The target is a DUF6483 family protein from Neglectibacter.

Target sequence: MNGLLTEDYIIRMIHDMVRLLSKILGKQYEQPYGTYEASEIKHSSGLGFPECLYQLADQGEIGRAEDMLFEELDFSDIENLSIALNFYTYLNTFSDDRLEACSFSRDEVLDGLRDCAEEFGVDTALLDAFHD

Starting minibinder: PVIEIELDDGSTVEIDYDPEEDDYVLIFKLNDADGGPVIVAFIMRKKKKSISDVLASVKDNLDKFVEIAAKKLGIDAEELKKEIESKLQ

Here is the predicted structure of the unmutated complex.
């Protein structure tokens, strides 16, 4: 079964990557609370960015939310990384069944987070077996 | 940070303890000649709790850390390794 053992491991990898990225973000800025001034593009809901991402995800449109994330983020400002961290953390709370129902997967959450970090110029290597 | 090493070009290698996860985070912040720093970070799952044990673990795994970081930057891994080793002493 490709389920729980694989998924528990990937859930932890996403958690660890968010933790590493948060520490890196904190070192570059004294107090990065995730406050952002990204463009407030109103969508069908009338919500601004990034609030619209969560509405799309809740509606099962995760792929569309991710597309919007990559279109709307300003990757030249490292403070905007917090928007991605919050979004992928939220997706990581979804069950595998919920992600699959949205035509998404746990692997795609990890891949999307990694791709987003790379757009900001950050590369993380989650190596937890140095002395296992 | 528990350990901080500054290289001659202003690059840094940090080891920090995370009490919530009970592990160590190793962060390379390495200068790129053409741009800002490239950051490579690792988690070291803890089997030992003393600082001397952590230092020994870093030295034992230095080749792996350096190879990943040097490949990302396109630089000579052996030269990066030698500089880090000299600063650890």
């Amino acid at each position: 079964m490709n389920g729980l053992l694989t998924e528990d491991y990937i859930i932890r990898m996403i958690h660890d990557m968010v933790r590493l990225l948060s520490k890196i973000l904190g070192k570059q800025y004294e107090q990065p609370y995730g406050t952002y001034e990204a463009s407030e593009i109103k969508h069908s809901s009338g919500l601004g960015f990034p609030e619209c991402l969560y509405q799309l995800a809740d509606q099962g449109e995760i792929g569309r939310a991710e597309d919007m994330l990559f279109e709307e983020l300003d990757f030249s400002d490292i403070e905007n990384l917090s928007i991605a961290l919050n979004f992928y953390t939220y997706l990581n709370t979804f069950s595998d069944d919920r992600l699959e129902a949205c035509s998404f997967s746990r692997d795609e959450v990890l891949d999307g987070l990694r791709d987003c970090a790379e757009e900001f110029g950050v590369d993380t290597a989650l190596l937890d077996a140095f002395h296992d | 940070p528990v350990i901080e090493i500054e290289l001659d070009d202003g690059s840094t290698v940090e080891i920090d303890y995370d009490p919530e996860e009970d592990d160590y985070v190793l962060i390379f912040k390495l200068n790129d000649a053409d741009g800002g720093p490239v950051i490579v970070a690792f988690i070291m799952r803890k089997k030992k709790k003393s600082i001397s044990d952590v230092l020994a673990s870093v030295k034992d795994n230095l080749d792996k850390f350096v190879e990943i970081a040097a490949k990302k930057l396109g630089i000579d891994a052996e030269e990066l390794k030698k500089e880090i080793e000299s600063k650890l002493q």

All structures and changes in binding described here are computational predictions, and none has been checked by experiment.

## Candidate 1: D18T/K72R

In the starting binder, the first baseline, strand residue D18 formed salt bridges with the target's R19 and K23, and helix residue K72 paired with the target's D123. With D18T/K72R, the modelled interaction became weaker. No reliable pose emerged. Arginine keeps lysine's charge while threonine loses aspartate's, making D18T the likelier cause, though this pair could not establish that.

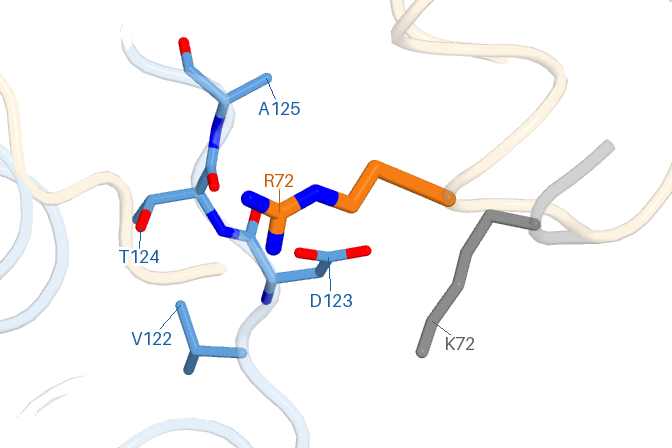
K72R laid onto the earlier pose near target residues V122 to A125, with the old side chain gray, the new one orange and the target blue. Dashes in these pictures mark polar contacts in a single prediction; the text counts only contacts that most of the models share.

## Candidate 2: F65L

F65, in the binder's first helix, rested against the target's F130. F65L was predicted to be harmless but no improvement, and was not kept. Leucine still reached F130, suggesting that this contact did not require an aromatic ring.

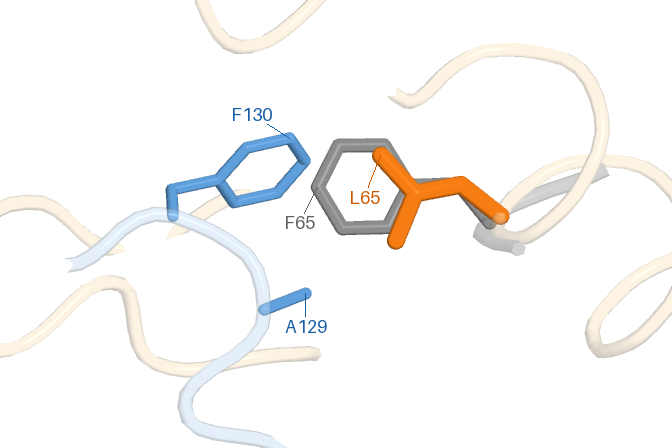
F65L beside the target's A129 and F130.

## Candidate 3: R45L

The binder's loop residue R45 made a salt bridge with the target's D16, but also lay near the like charges of its R12 and R19. R45L was predicted to be harmful. The binder could not be placed with confidence. Perhaps the salt bridge outweighed the repulsion, and leucine was a poor match for such charged surroundings.

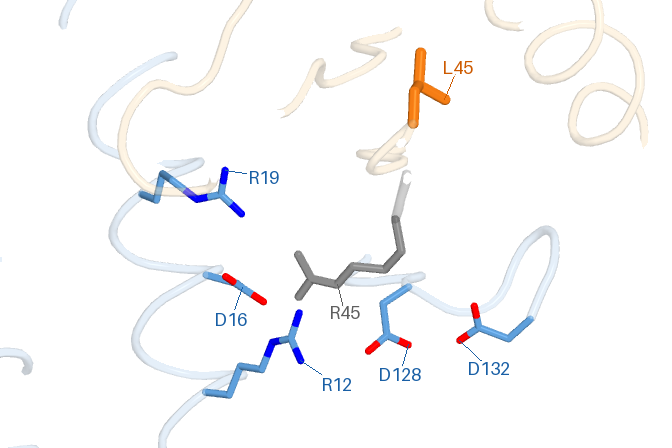
R45L laid onto the earlier pose, with the target's R12, D16, R19, D128 and D132.

## Candidate 4: V25Y

V25, on the binder's third strand, touched L20 and K23 of a target helix. V25Y left the modelled interaction essentially unchanged and was not adopted. Tyrosine met the same residues, while the binder's K64 lost touch with the target's F130. The added bulk apparently found no new partner.

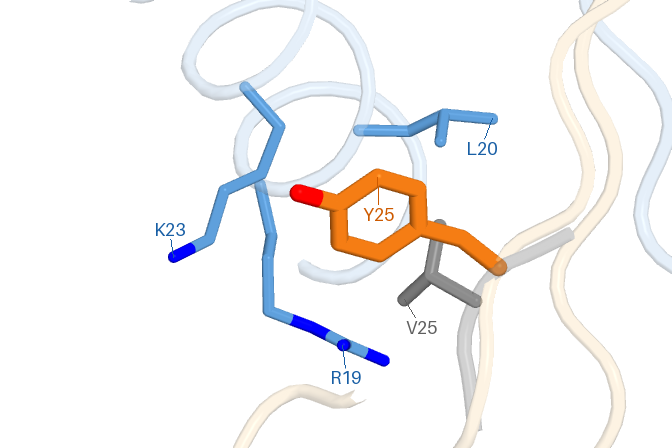
V25Y near the target's R19, L20 and K23.

## Candidate 5: V25L/M44A

V25L changed the same contact with the target's L20 and K23, while M44A shortened a fourth-strand residue that only grazed the target's F130. Together they made little predicted difference, and the baseline stood. The pose was too uncertain to show what either side chain did.

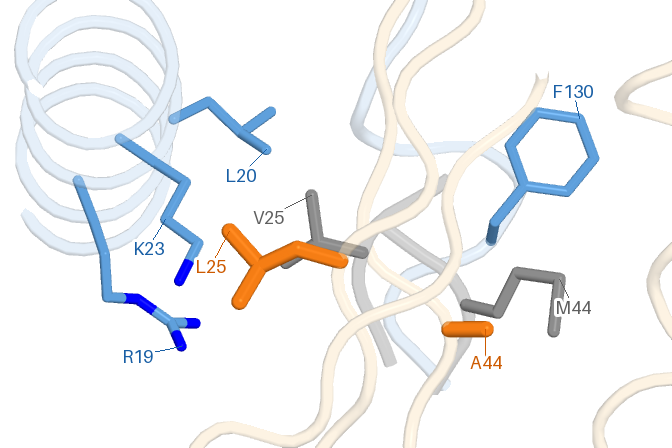
V25L/M44A with the target's R19, L20, K23 and F130.

## Candidate 6: V25F

V25F put a phenyl ring in place of the valine facing the target's L20 and K23. The modelled interaction grew stronger, and this became the baseline.

F25 kept those contacts and also reached the target's R19. The binder's I39 gained a backbone hydrogen bond to the target's G121 and contact with its V122, although binder K64 left target F130. The ring probably suited leucine and the hydrocarbon stems of arginine and lysine. Tyrosine had brought no such gain, perhaps because its hydroxyl was harder to accommodate.

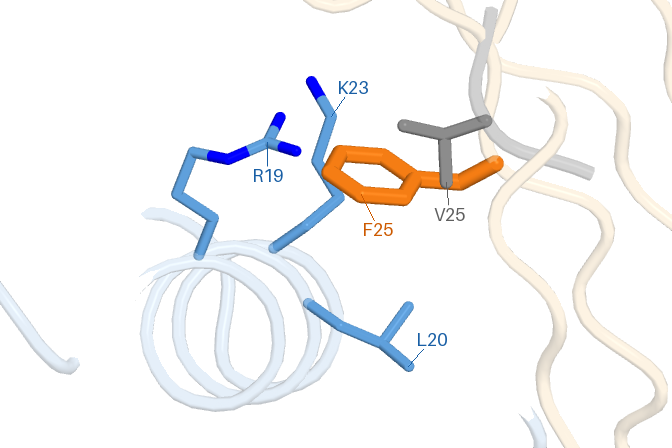
V25F near the target's R19, L20 and K23.

## Candidate 7: F42T/K64F

In the new baseline, F42 on the binder's fourth strand lay against the target's A125, and K64 on its first helix brushed the target's L127. F42T/K64F was predicted to be helpful, and both mutations were carried forward.

T42 hydrogen-bonded to the backbone of the target's L126 and L127 and touched its L126 and F130, whereas F64 only skimmed L126. The binder's F65 also met L126, and its E14 paired with the target's K23. A small hydroxyl-bearing residue may have anchored this stretch of target backbone, but the pair did not reveal each mutation's share.

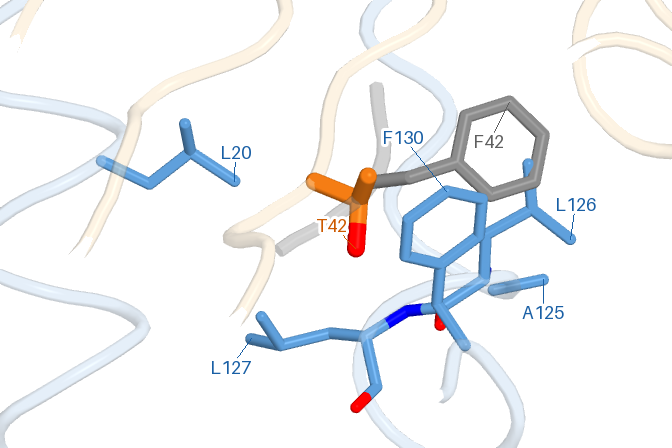
F42T with the target's L20, A125, L126, L127 and F130.

## Candidate 8: D18P/E21Q

The binder's D18 and loop residue E21 both engaged the target's R19, the former through a salt bridge. D18P/E21Q made the modelled interaction much weaker. No dependable pose was found. Both mutations removed negative charge near the arginine, and proline may also have disturbed the strand, since it lacks a backbone NH.

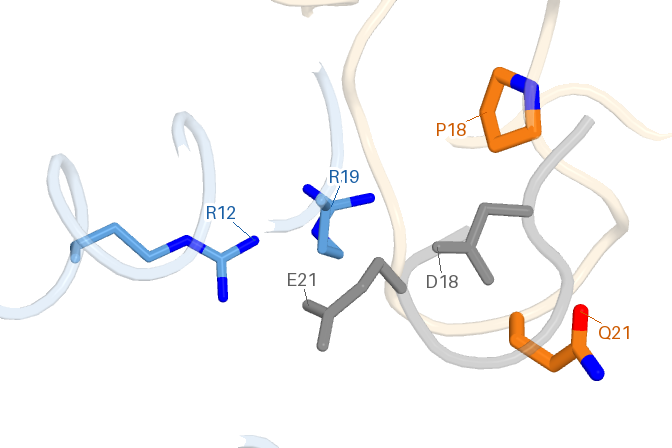
D18P/E21Q laid onto the earlier pose near the target's R12 and R19.

## Candidate 9: K29Y

K29, on the binder's third strand, had only glancing contact with the target's I24. The predicted effect of K29Y was neutral, so it was left behind. Tyrosine leaned on the target's K27, which also formed a salt bridge with the binder's E4. These additions may have been too peripheral to matter.

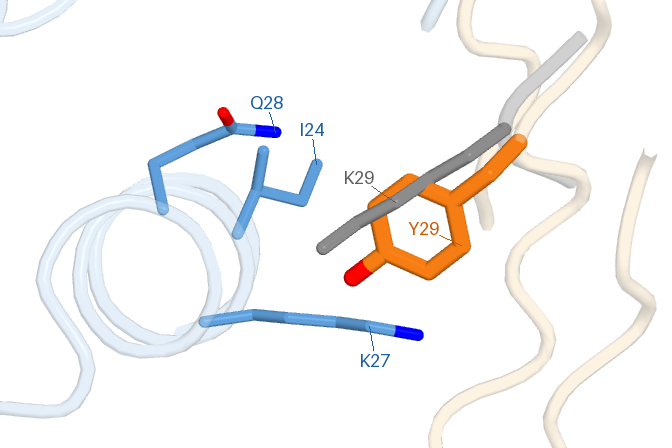
K29Y near the target's I24, K27 and Q28.

## Candidate 10: E21D/F25L

E21D/F25L shortened the binder's glutamate beside target R19 and replaced the ring spanning target R19, L20 and K23. The combination was predicted to be harmful.

D21 gained a salt bridge with R19 and a hydrogen bond to the target's H15, but L25 no longer reached R19, and the binder's D23 came near the like-charged target D16. Lost ring contact and added repulsion may have outweighed the new bonds.

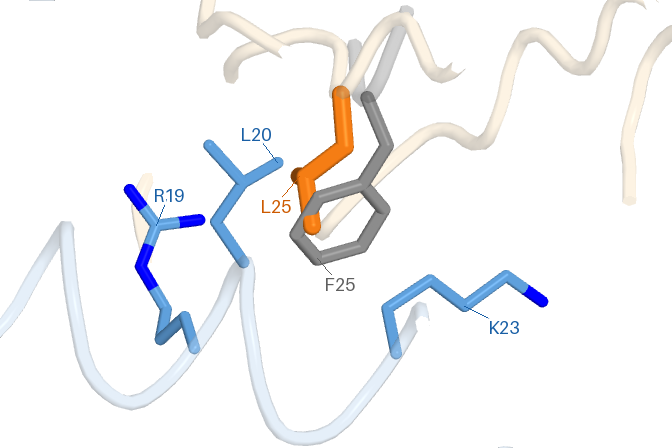
F25L near the target's R19, L20 and K23.

## Candidate 11: E21H/T42I

E21H/T42I altered the binder's contact with target R19 and the threonine bonded to the backbone of target L126 and L127. The modelled interaction weakened.

The pose shifted. H21 still touched R19 and I42 touched L127, but isoleucine has no hydroxyl to make threonine's hydrogen bonds. Binder A41 gained a backbone bond to target A125, while binder E14 and I27 lost target K23 and I24, respectively. The missing hydroxyl was a plausible cause, though E21H may have contributed.

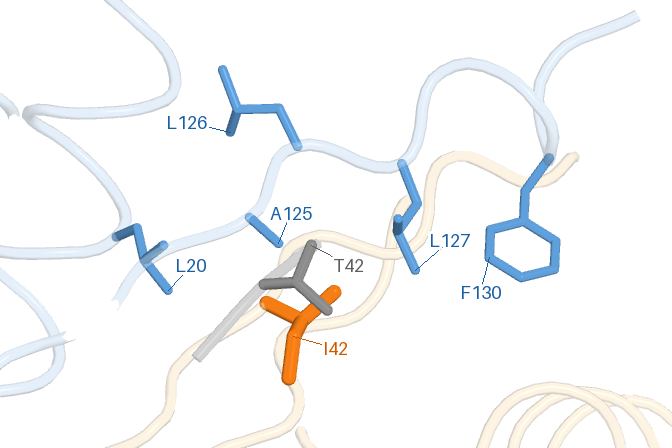
T42I with the target's L20, A125, L126, L127 and F130.

## Candidate 12: E21R/N61D

The binder's E21 lay against target R19, and its helix residue N61 against target F130. E21R/N61D was predicted to be very harmful. The complex had no trustworthy pose. Placing arginine near arginine, or a carboxylate beside a nonpolar ring, could each have been costly.

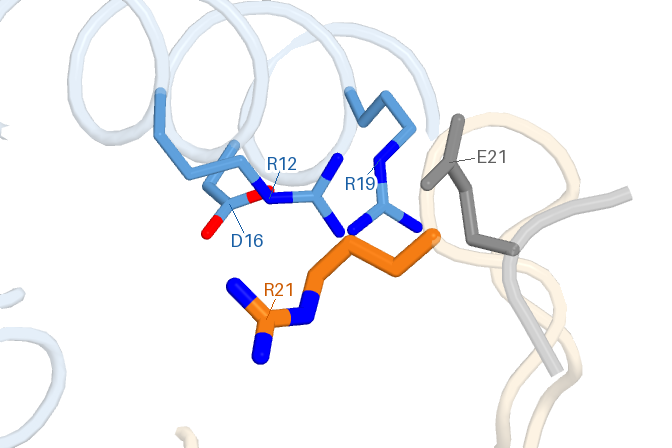
E21R laid onto the earlier pose near the target's R12, D16 and R19.

## Candidate 13: P37Q

P37, on the binder's fourth strand, lightly touched the target's F120 and G121. P37Q strengthened the modelled interaction and joined the baseline. Glutamine itself only brushed G121, while the binder's F65 gained contact with target F130. The local contacts did not explain the gain, though removing proline may have relaxed the strand.

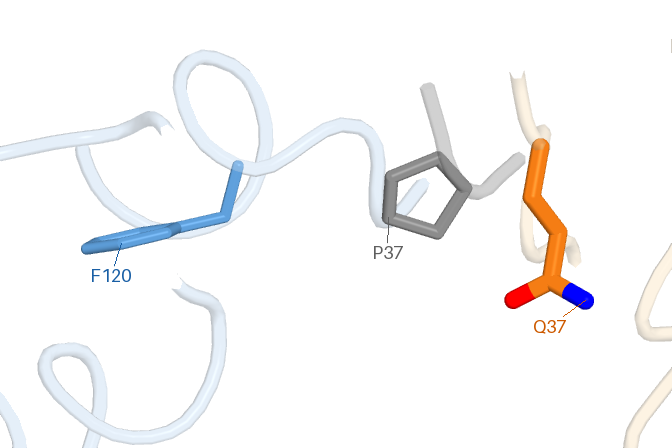
P37Q beside the target's F120.

## Candidate 14: F25W

F25W enlarged the binder's ring lying across the target's R19, L20 and K23. The modelled interaction became far weaker. Tryptophan touched the same residues, so the contacts alone offered no explanation. Its larger ring system may have fitted the site poorly.

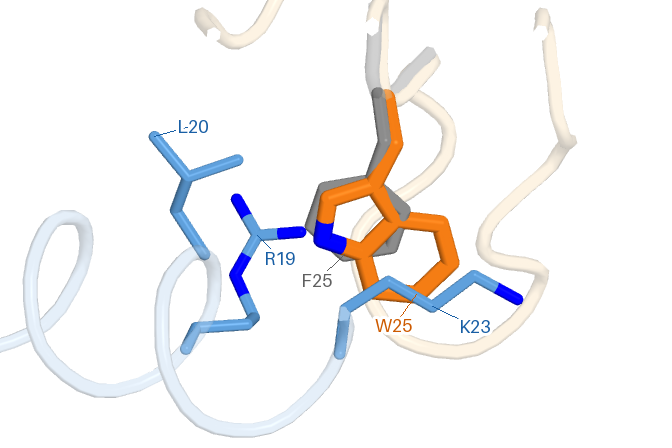
F25W near the target's R19, L20 and K23.

## Candidate 15: D18T

D18T, now on its own, replaced the binder's aspartate that paired with target R19. A large loss of binding strength was predicted.

The pose moved, and T18 hydrogen-bonded to the target's K23 instead. Binder E20 picked up a salt bridge with R19, but binder D16 left K23, E21 left R19, and I39 lost its backbone bond to target G121. D18 thus appeared to help position the whole binder, consistent with the earlier candidates that replaced it.

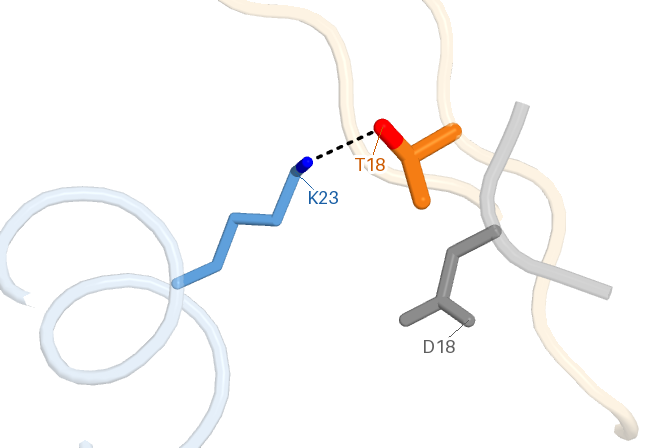
D18T near the target's K23, with the old binder laid onto the new pose.

## Candidate 16: T42F

T42F restored the starting phenylalanine where the binder's threonine bonded to the backbone of target L126 and L127. This reversal was predicted to be severely harmful.

F42 touched L127 without those hydrogen bonds, and the binder's F64 and F65 both lost L126. New contacts, including binder K46 with target F130 and binder K49 with target D132, evidently did not compensate. This single mutation showed that threonine mattered in this baseline, probably through its hydroxyl and small size.

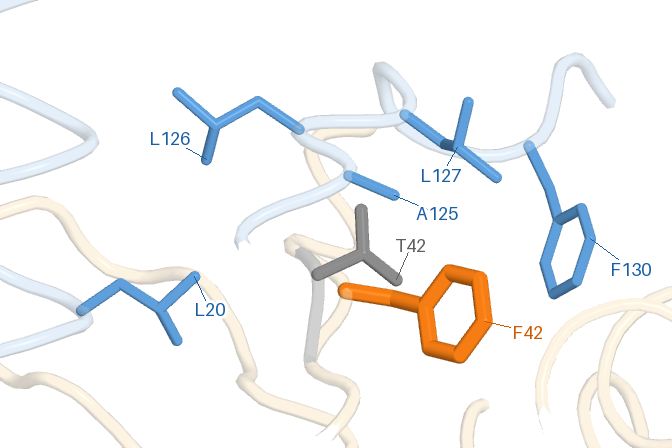
T42F with the target's L20, A125, L126, L127 and F130.

## Candidate 17: F65Y/S86E

The binder's F65 sat against the target's L126 and F130, while S86, in its second helix, had no lasting target contact. With F65Y/S86E the modelled interaction became stronger, and both were kept.

Y65 held the same partners, E86 made no consistent contact, and the binder's T42 and N61 lost touch with F130. These contacts did not account for the improvement, and neither mutation could be credited alone.

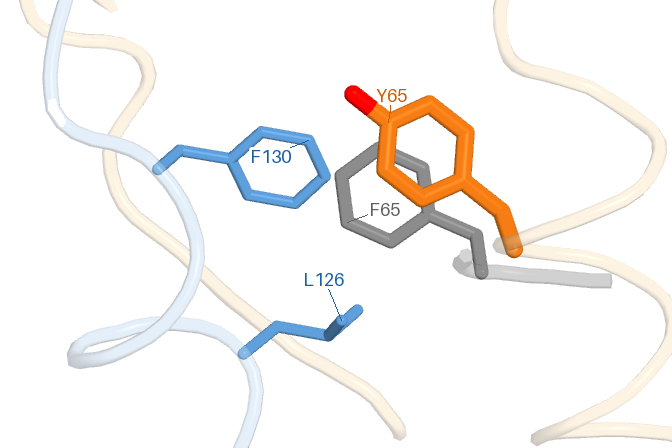
F65Y beside the target's L126 and F130.

## The resulting design

The best design carried V25F/P37Q/F42T/K64F/F65Y/S86E. Its interface was modelled with confidence, and its predicted interaction was far stronger than that of the starting binder.

Final sequence: PVIEIELDDGSTVEIDYDPEEDDYFLIFKLNDADGGQVIVATIMRKKKKSISDVLASVKDNLDFYVEIAAKKLGIDAEELKKEIEEKLQ

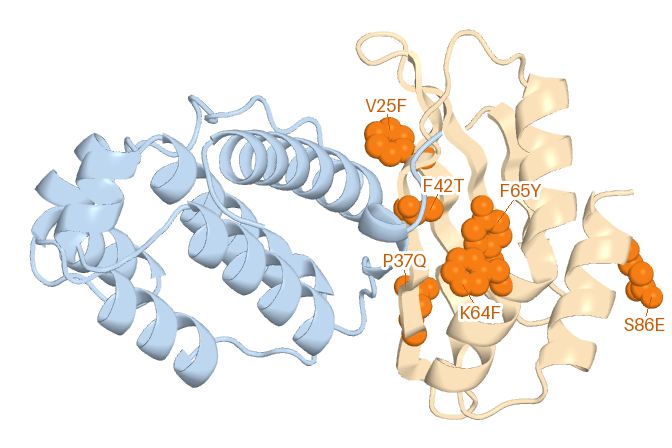
The final complex, with the target pale blue, the binder pale orange and the side chains that differ from the start as orange spheres.

## What this target wants

Along the target helix bearing R19, L20, K23 and I24, the predictions favored a nonpolar core bordered by charges. Phenylalanine did best at binder position 25, with I27, I39, A41 and I43 completing the nonpolar surface. The binder's D18 and D23 paired with target R19, its D16 with target K23, and its R45 with target D16. Every candidate that replaced binder E21 also fared worse, though always alongside another mutation.

Along the target's G121 to F130, the predictions favored backbone hydrogen bonds from binder I39 and A41 and a small hydroxyl-bearing side chain, threonine, at 42. The binder's F64, Y65 and I68 covered the nonpolar patch around target L126 and F130, and its K72 paired with target E118 and D123. Glutamine was preferred to proline at binder position 37.

The predictions argued against removing the binder's charges at 18 and 45, enlarging 25 to tryptophan, or putting a bulky nonpolar residue at 42.